# Side-chain replacements in a minibinder against a putative methionyl aminopeptidase

The target was a putative methionyl aminopeptidase from Clostridia.

Target sequence: MSVTIKTPGEIELMREAGRILALVHEELGKIIEPGISTYEIDKEGERLIRSFSCIPSFLNYNGYPASICVSVNEEVVHGIPSRKRILKEGDIVSLDAGVIYKGYHSDAARTYGVGKISKEAELLIENTKKSFLPV

Starting binder: GSMSVSISGGVVTIRIIHKGKEYVYTFRIPDDVDLYIEVKTKAWDAFMDKLEEAVEGLSEEDQDEIYELYKKAYKKFYREYRARWEEAERRRRQ

Here is the predicted structure of the unmutated complex.
């Protein structure tokens, strides 16, 4: 009763949603720098998602006011982007984004160091990458 | 509004002027290079905490303008301080 068989076309749409999300994360990674606000990251993330004819999964879900969840130094999990929160050298930032492509969803998070970071933070990021590469 | 960041004798002074009000914060950069990132990040966070309290009664538009000045001040500090630190480190290696 609980197994759903997807058509080849549905599988391809699911894969395309994942490919688009990967591209969004790749471009967002390029703007991670000291002095950028989490507000600016969210606005660029929304622009990117919509440029792929996708809908941001998080925006307006239960009133959530942003497209990208930005978390800095474990200060706030799934933090709401803000003009008050700027990235500073030494920060660790995690971006969580989701896209809807033709009704198919994909979401993922990526973690970055901001400028020069401590050796401990470098190791944390590297260990997180290894946990993400089981295949 | 306007902002300035001055660095003299290891002392950083951050000044934001907005609609006739002045918001000033001062901190010292430690001589220990290994501590400078942590200390300056904590100082900028402390300044933001002070700003949030000082601007609580202002309109959202005024608050956003002040936060934009804070961001510009941090960018100026980061670019200026990094250049000076890199030059000083290069000289020490000679």
């Amino acid at each position: 009763m609980s197994v759903t068989i997807k058509t080849p076309g549905e599988i391809e749409l699911m894969r395309e949603a994942g490919r688009i999300l990967a591209l969004v994360h790749e471009e967002l990674g390029k703007i991670i720098e000291p002095g950028i606000s989490t507000y600016e990251i969210d606005k660029e993330g929304e622009r990117l998602i919509r440029s792929f004819s996708c809908i941001p999964s998080f925006l307006n879900y239960n009133g959530y006011p942003a497209s990208i969840c930005v978390s800095v130094n474990e200060e706030v999990v799934h933090g709401i982007p803000s003009r008050k929160r700027i990235l500073k050298e030494g920060d660790i930032v995690s971006l969580d984004a989701g896209v809807i492509y033709k009704g198919y969803h994909s979401d993922a998070a990526r973690t970055y160091g901001v400028g020069k970071i401590s050796k401990e933070a470098e190791l944390l990021i590297e260990n997180t990458k290894k946990s993400f590469l089981p295949v | 509004g306007s902002m300035s960041v001055s660095i003299s004798g290891g002392v950083v002074t951050i000044r934001i002027i907005h609609k006739g009000k002045e918001y000033v914060y001062t901190f010292r950069i430690p001589d220990d290079v290994d501590l400078y990132i942590e200390v300056k990040t904590k100082a900028w966070d402390a300044f933001m905490d002070k700003l949030e309290e000082a601007v609580e009664g202002l309109s959202e538009e005024d608050q956003d303008e002040i936060y934009e000045l804070y961001k510009k001040a941090y960018k100026k500090f980061y670019r200026e301080y990094r250049a000076r630190w890199e030059e000083a480190e290069r000289r020490r290696r000679q």

All structures and binding effects here were computed, not measured.

## 1. K40Q, E52D and Y74E

Owing to binder replacements K40Q, E52D and Y74E, the predicted complex weakened sharply. No reliable pose emerged. Originally, K40 and E52 formed salt bridges with target E89 and K84, while Y74 lay against target P34, G35, I86 and K88 and hydrogen-bonded to the E89 backbone. Trading that ring for a carboxylate may have been costly, but the three effects could not be separated. The starting design remained the reference.

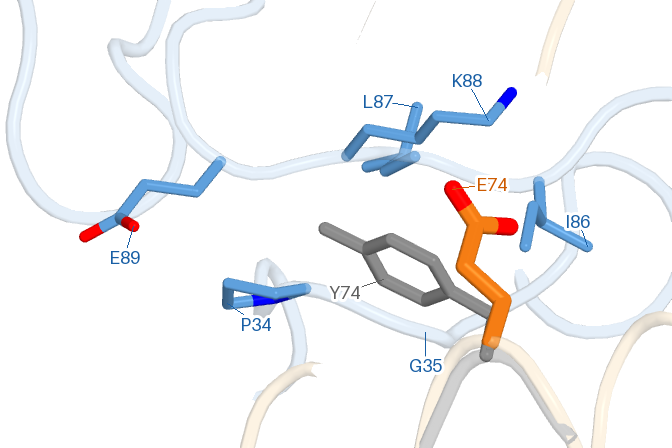
Y74E overlaid on the earlier pose near target P34, G35 and I86, with the old side chain gray, the new one orange and target residues blue. The close-ups each come from a single predicted structure, whose polar contacts are dashed; some don't hold up in repeat predictions, and the text doesn't count them.

## 2. Y74F and K75W

For predicted binding, Y74F with K75W was strongly detrimental. The binder could not be placed with confidence, and the pair was dropped. Phenylalanine lacks tyrosine's hydrogen-bonding hydroxyl, and tryptophan put a bulky, neutral ring where K75 had touched target G35. Either could have been responsible.

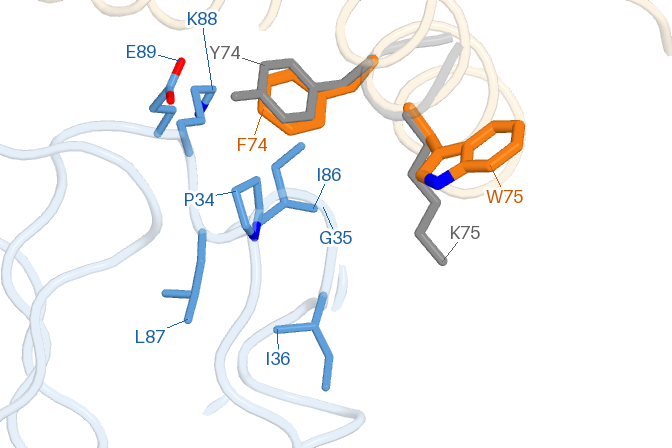
Y74F and K75W overlaid on the earlier pose near target P34, G35 and I36.

## 3. D49E, K71S and K75R

The D49E, K71S and K75R variant showed improved predicted binding and became the reference. In the binder's second helix, K71 had bridged to target E40 and rested on I86. The smaller S71 hydrogen-bonded to E40 and the G35 backbone, while R75 kept the G35 contact and took over the salt bridge. Binder R79 also paired with target E33, although I37, T41 and W44 in the first helix lost contacts. Position 49 had no steady partner either way. The richer polar network plausibly explained the gain, which belonged to the set as a whole.

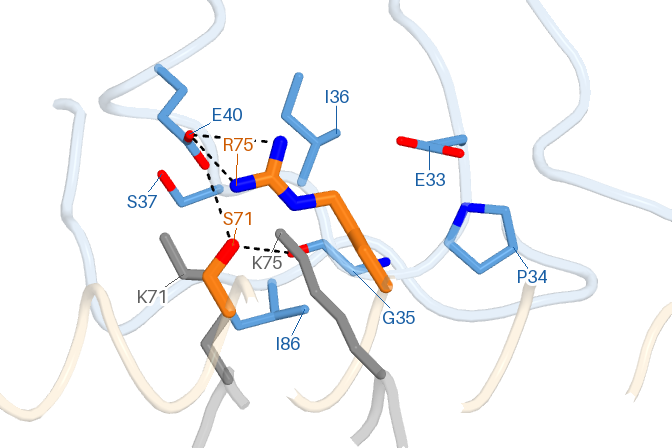
K71S and K75R beside target G35, E40 and I86.

## 4. S71T

With S71T, the binder was expected to bind less tightly, so serine stayed. Threonine leaned on target I86 and lost both hydrogen bonds to G35 and E40. The pose shifted, bringing binder W44 and Y74 onto target K88 but separating D64 and Y67 from target R83. The extra methyl group apparently did not suit serine's hydrogen-bonding position.

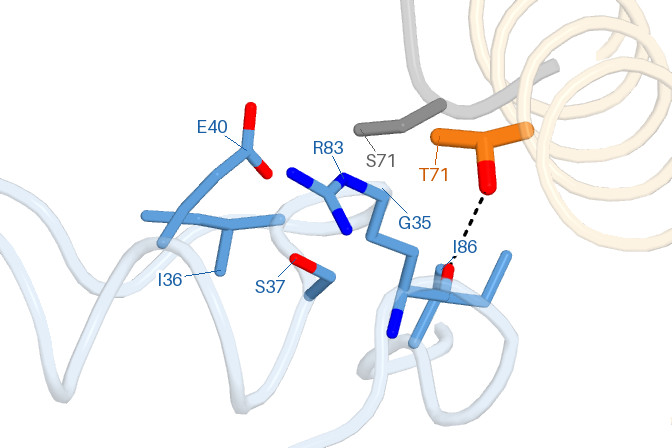
S71T beside target G35, E40 and I86.

## 5. E52L, R75Q and R79L

Introducing E52L, R75Q and R79L greatly lowered predicted affinity. The variant had no dependable pose and was discarded. The old side chains had formed salt bridges with target K84, E40 and E33, respectively. Neutralizing all three probably removed too much charge complementarity.

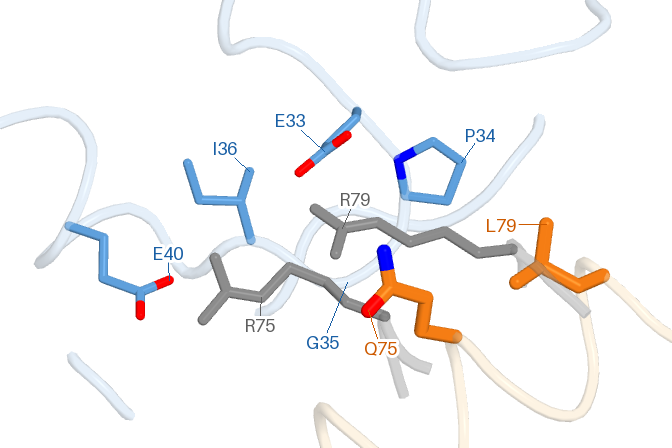
R75Q and R79L near target E33, G35 and E40.

## 6. Y74R

Owing to Y74R, the modelled complex weakened greatly, and tyrosine was retained. Arginine still reached target G35 and I86 but no longer covered P34. Binder R82 gained a salt bridge to target E89, while binder K40 and D45 lost theirs to E89 and K88. A flexible, charged chain seemed a poor substitute for a flat ring on this largely nonpolar patch.

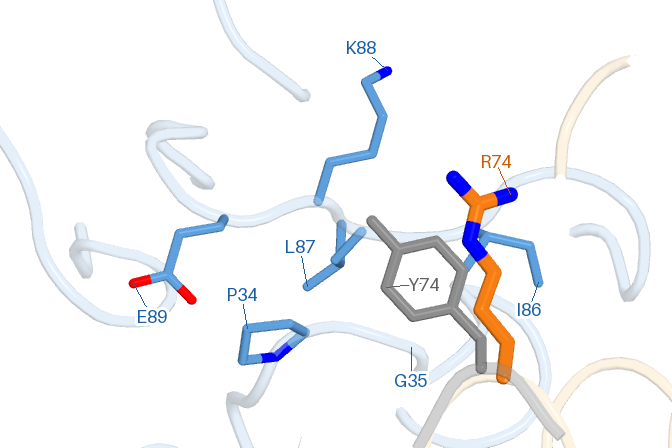
Y74R beside target P34, G35 and I86.

## 7. I66V and W85Q

As far as predicted binding went, I66V with W85Q was about neutral, leaving the reference unchanged. Position 66 had no steady target contact before or after. Binder W85 had rested against target E89 and K116, and glutamine gave up both contacts. These appeared dispensable, although a new contact between binder R75 and target I36 may have compensated.

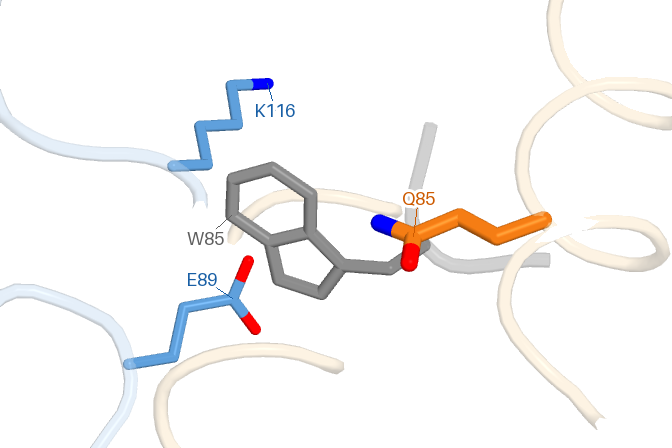
W85Q near target E89 and K116.

## 8. I17T and M48K

The I17T and M48K variant showed improved binding in the model and became the reference. Position 17, in a binder strand, made no steady target contact. In the first helix, M48 had lain against target K84, whereas lysine hydrogen-bonded to its backbone. Binder Q63 also bonded to K84 and I37 regained target K116, while E52 lost its salt bridge. Lysine's long reach and terminal amine offered a likely explanation, though I17T could have contributed.

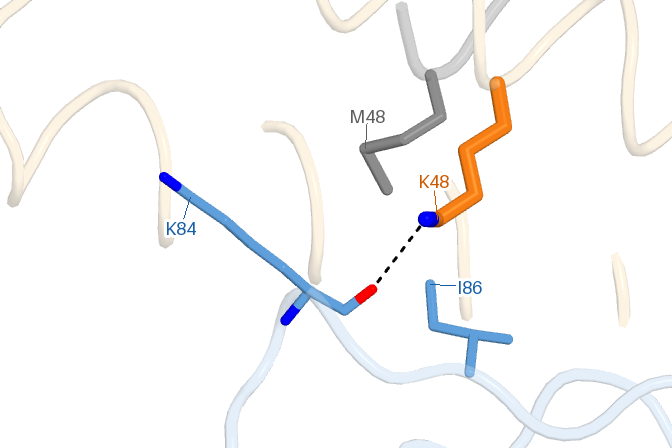
M48K beside target K84 and I86.

## 9. I37V, R75F and Y78H

With I37V, R75F and Y78H, the binder was expected to bind far less tightly. No convincing pose was found, and none was kept. I37 had touched target E89 and K116, R75 had paired with E33 and E40, and Y78 had covered E33, P34, E89 and G115. Two side chains shrank and one lost its charge, so both packing and salt bridges may have suffered.

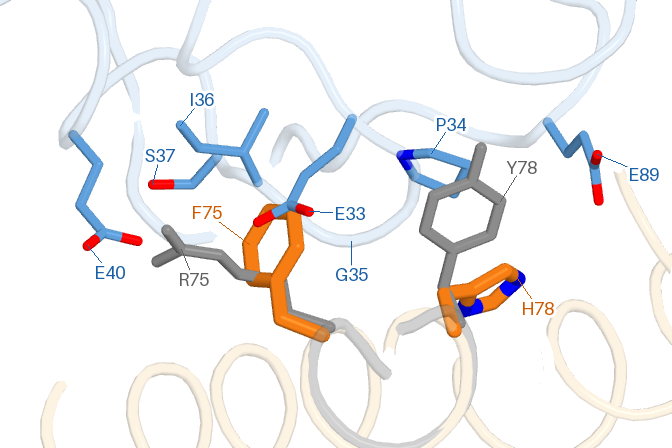
R75F and Y78H overlaid on the earlier pose near target E33, P34 and E40.

## 10. D64N, Y74Q and Y78F

Introducing D64N, Y74Q and Y78F sharply lowered computed affinity, and the reference stood. N64 still touched target R83 but could not form a salt bridge. Q74 contacted and hydrogen-bonded to target G35, giving up P34, K88 and the E89 backbone. F78 kept only P34 of its predecessor's four partners. The new hydrogen bond apparently could not offset these combined losses.

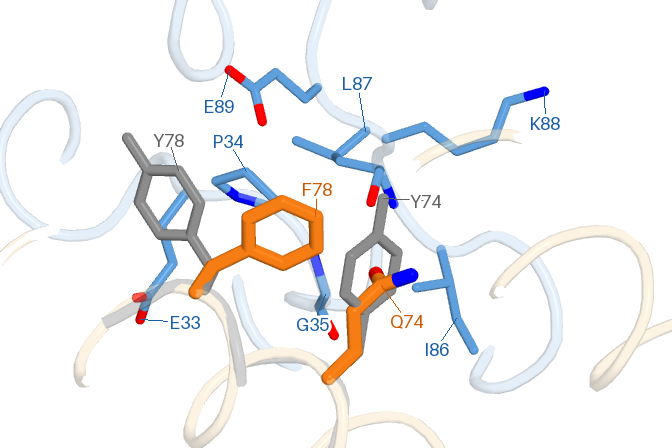
Y74Q and Y78F beside target P34, G35 and E89.

## 11. Y67K

Owing to Y67K, the predicted complex weakened severely. No trustworthy pose remained, and tyrosine stayed. Its ring had lain against target R83 and K84. Lysine probably sacrificed that packing while bringing a positive charge near two others.

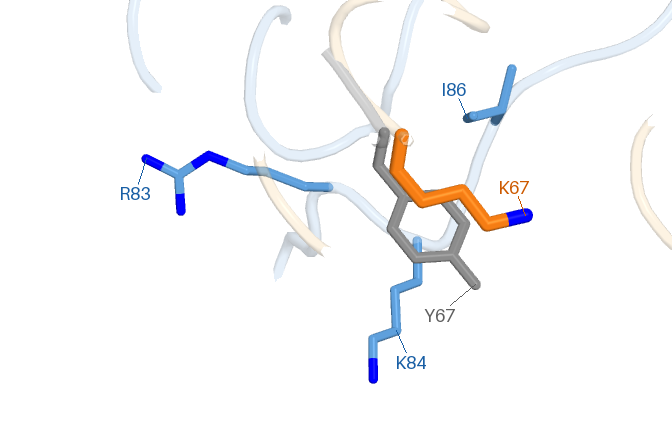
Y67K near target R83 and K84.

## 12. K48W, Y74V and R75F

For modelled binding, K48W, Y74V and R75F together were highly detrimental. The pose was uncertain, and the set was dropped. It removed the amine that bonded to the target K84 backbone, the ring over P34 and G35, and the charge facing E33 and E40. Hydrophobic side chains alone seemed unable to fill these roles.

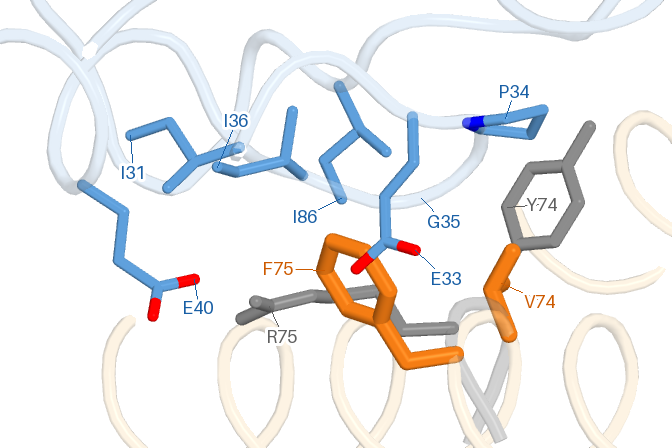
Y74V and R75F overlaid on the earlier pose near target P34, G35 and E40.

## 13. D45K, Y67N and Y74F

The D45K, Y67N and Y74F variant showed greatly reduced predicted binding. It lacked a credible pose and was set aside. D45K reversed the charge that had paired with target K88, Y67N removed the ring against R83 and K84, and Y74F deleted a hydroxyl near the E89 backbone. Phenylalanine again came with other replacements, so its own cost stayed unknown.

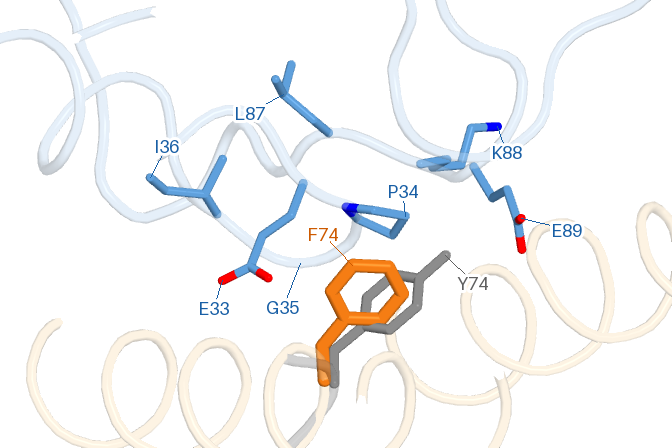
Y74F overlaid on the earlier pose near target P34, K88 and E89.

## 14. R75F

With R75F alone, the binder was expected to bind much less tightly, so arginine stayed. The model could not settle on a pose. R75 had run along target E33, G35 and I36 and formed salt bridges with E33 and E40, which a neutral ring cannot do. This replacement might have sufficed to explain steps 9 and 12.

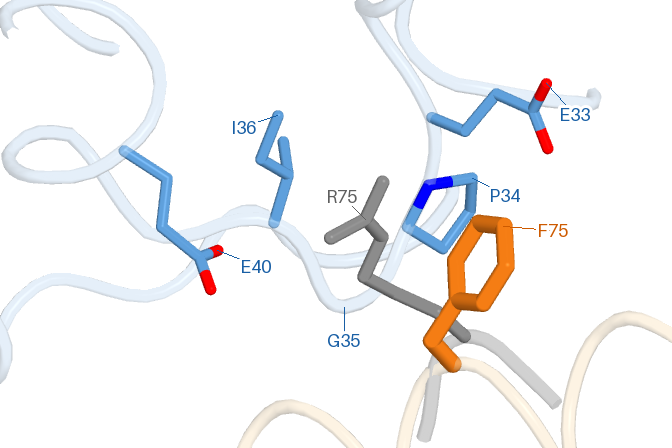
R75F near target E33, G35 and E40.

## 15. K40Y

Introducing K40Y into the binder raised its predicted affinity, giving a new reference. Lysine had formed a salt bridge with target E89, whereas tyrosine both hydrogen-bonded to it and lay against it. Binder K48 gained packing with target K84 and I86, and Y74 moved from K88 and E89 to I86, while Q63 lost its hydrogen bond. A ring bearing a hydroxyl apparently served E89 better than charge alone.

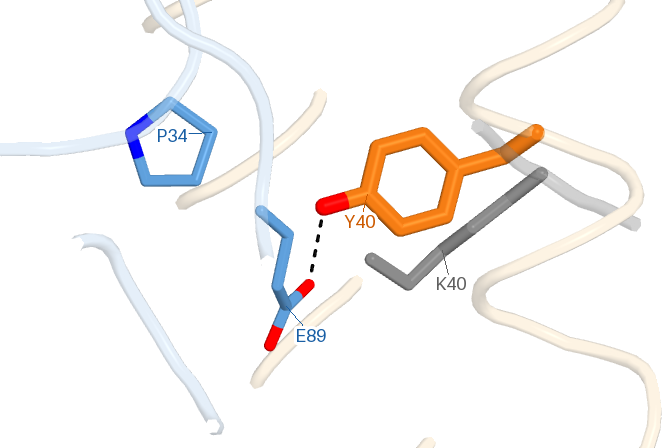
K40Y beside target P34 and E89.

## 16. Y40R, Y67Q and R75E

Owing to Y40R, Y67Q and R75E, the computed complex weakened drastically. No reliable placement emerged, and the reference was kept. The binder lost its rings against target E89 and against R83 and K84. Its new E75 would also have faced target E40, probably turning attraction into repulsion.

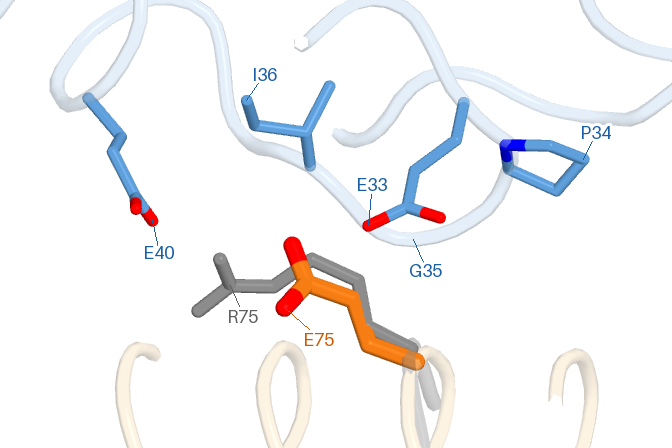
R75E overlaid on the earlier pose near target E33 and E40.

## 17. I29L and A83P

As far as predicted binding went, I29L with A83P was roughly neutral, and neither was adopted. Binder position 29, in a loop, and position 83, in the second helix, had no steady target contacts before or after. Proline can disrupt helices, but no clear penalty appeared.

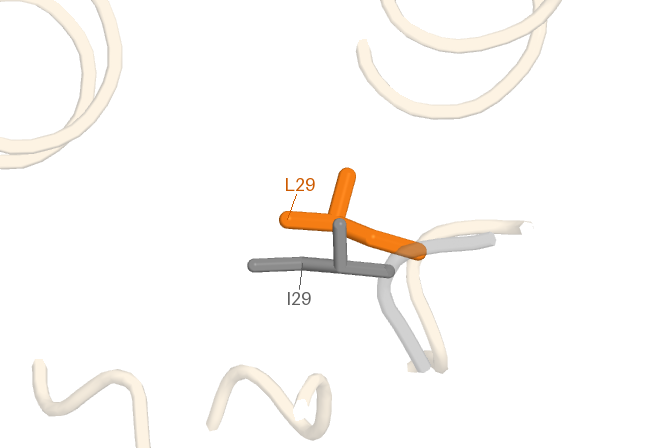
I29L, with no target residue close enough to be drawn.

## The final design and the target's preferences

The best design came from step 15 and carried I17T, K40Y, M48K, D49E, K71S and K75R. It was predicted to bind far better than the start, with a confidently modelled interface.

Final binder: GSMSVSISGGVVTIRITHKGKEYVYTFRIPDDVDLYIEVYTKAWDAFKEKLEEAVEGLSEEDQDEIYELYSKAYRKFYREYRARWEEAERRRRQ

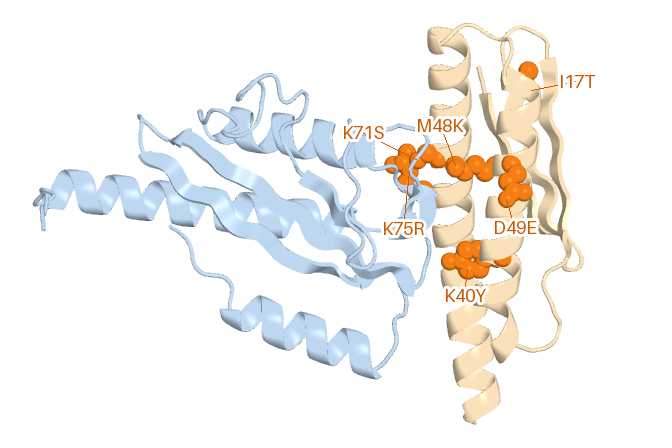
The whole final complex, with the target pale blue, the binder pale orange and side chains differing from the start as orange spheres.

The predictions favored tyrosines at three binder positions: 74 over target P34, G35 and I86, 67 against R83 and K84, and 40 against E89. They also favored a small serine at 71, bonding to the target G35 backbone, and arginine at 75, paired with target E40. Each of these five was supported by a single replacement.

Evidence from combined replacements pointed to lysine at binder position 48 for the target K84 backbone, Y78 over target E33 and P34, and matched charges: binder D45, D64 and R79 opposite target K88, R83 and E33.

The predictions argued against removing the rings at binder positions 67 and 74 or making them positively charged, against branching at 71, and against losing the positive charge at 75.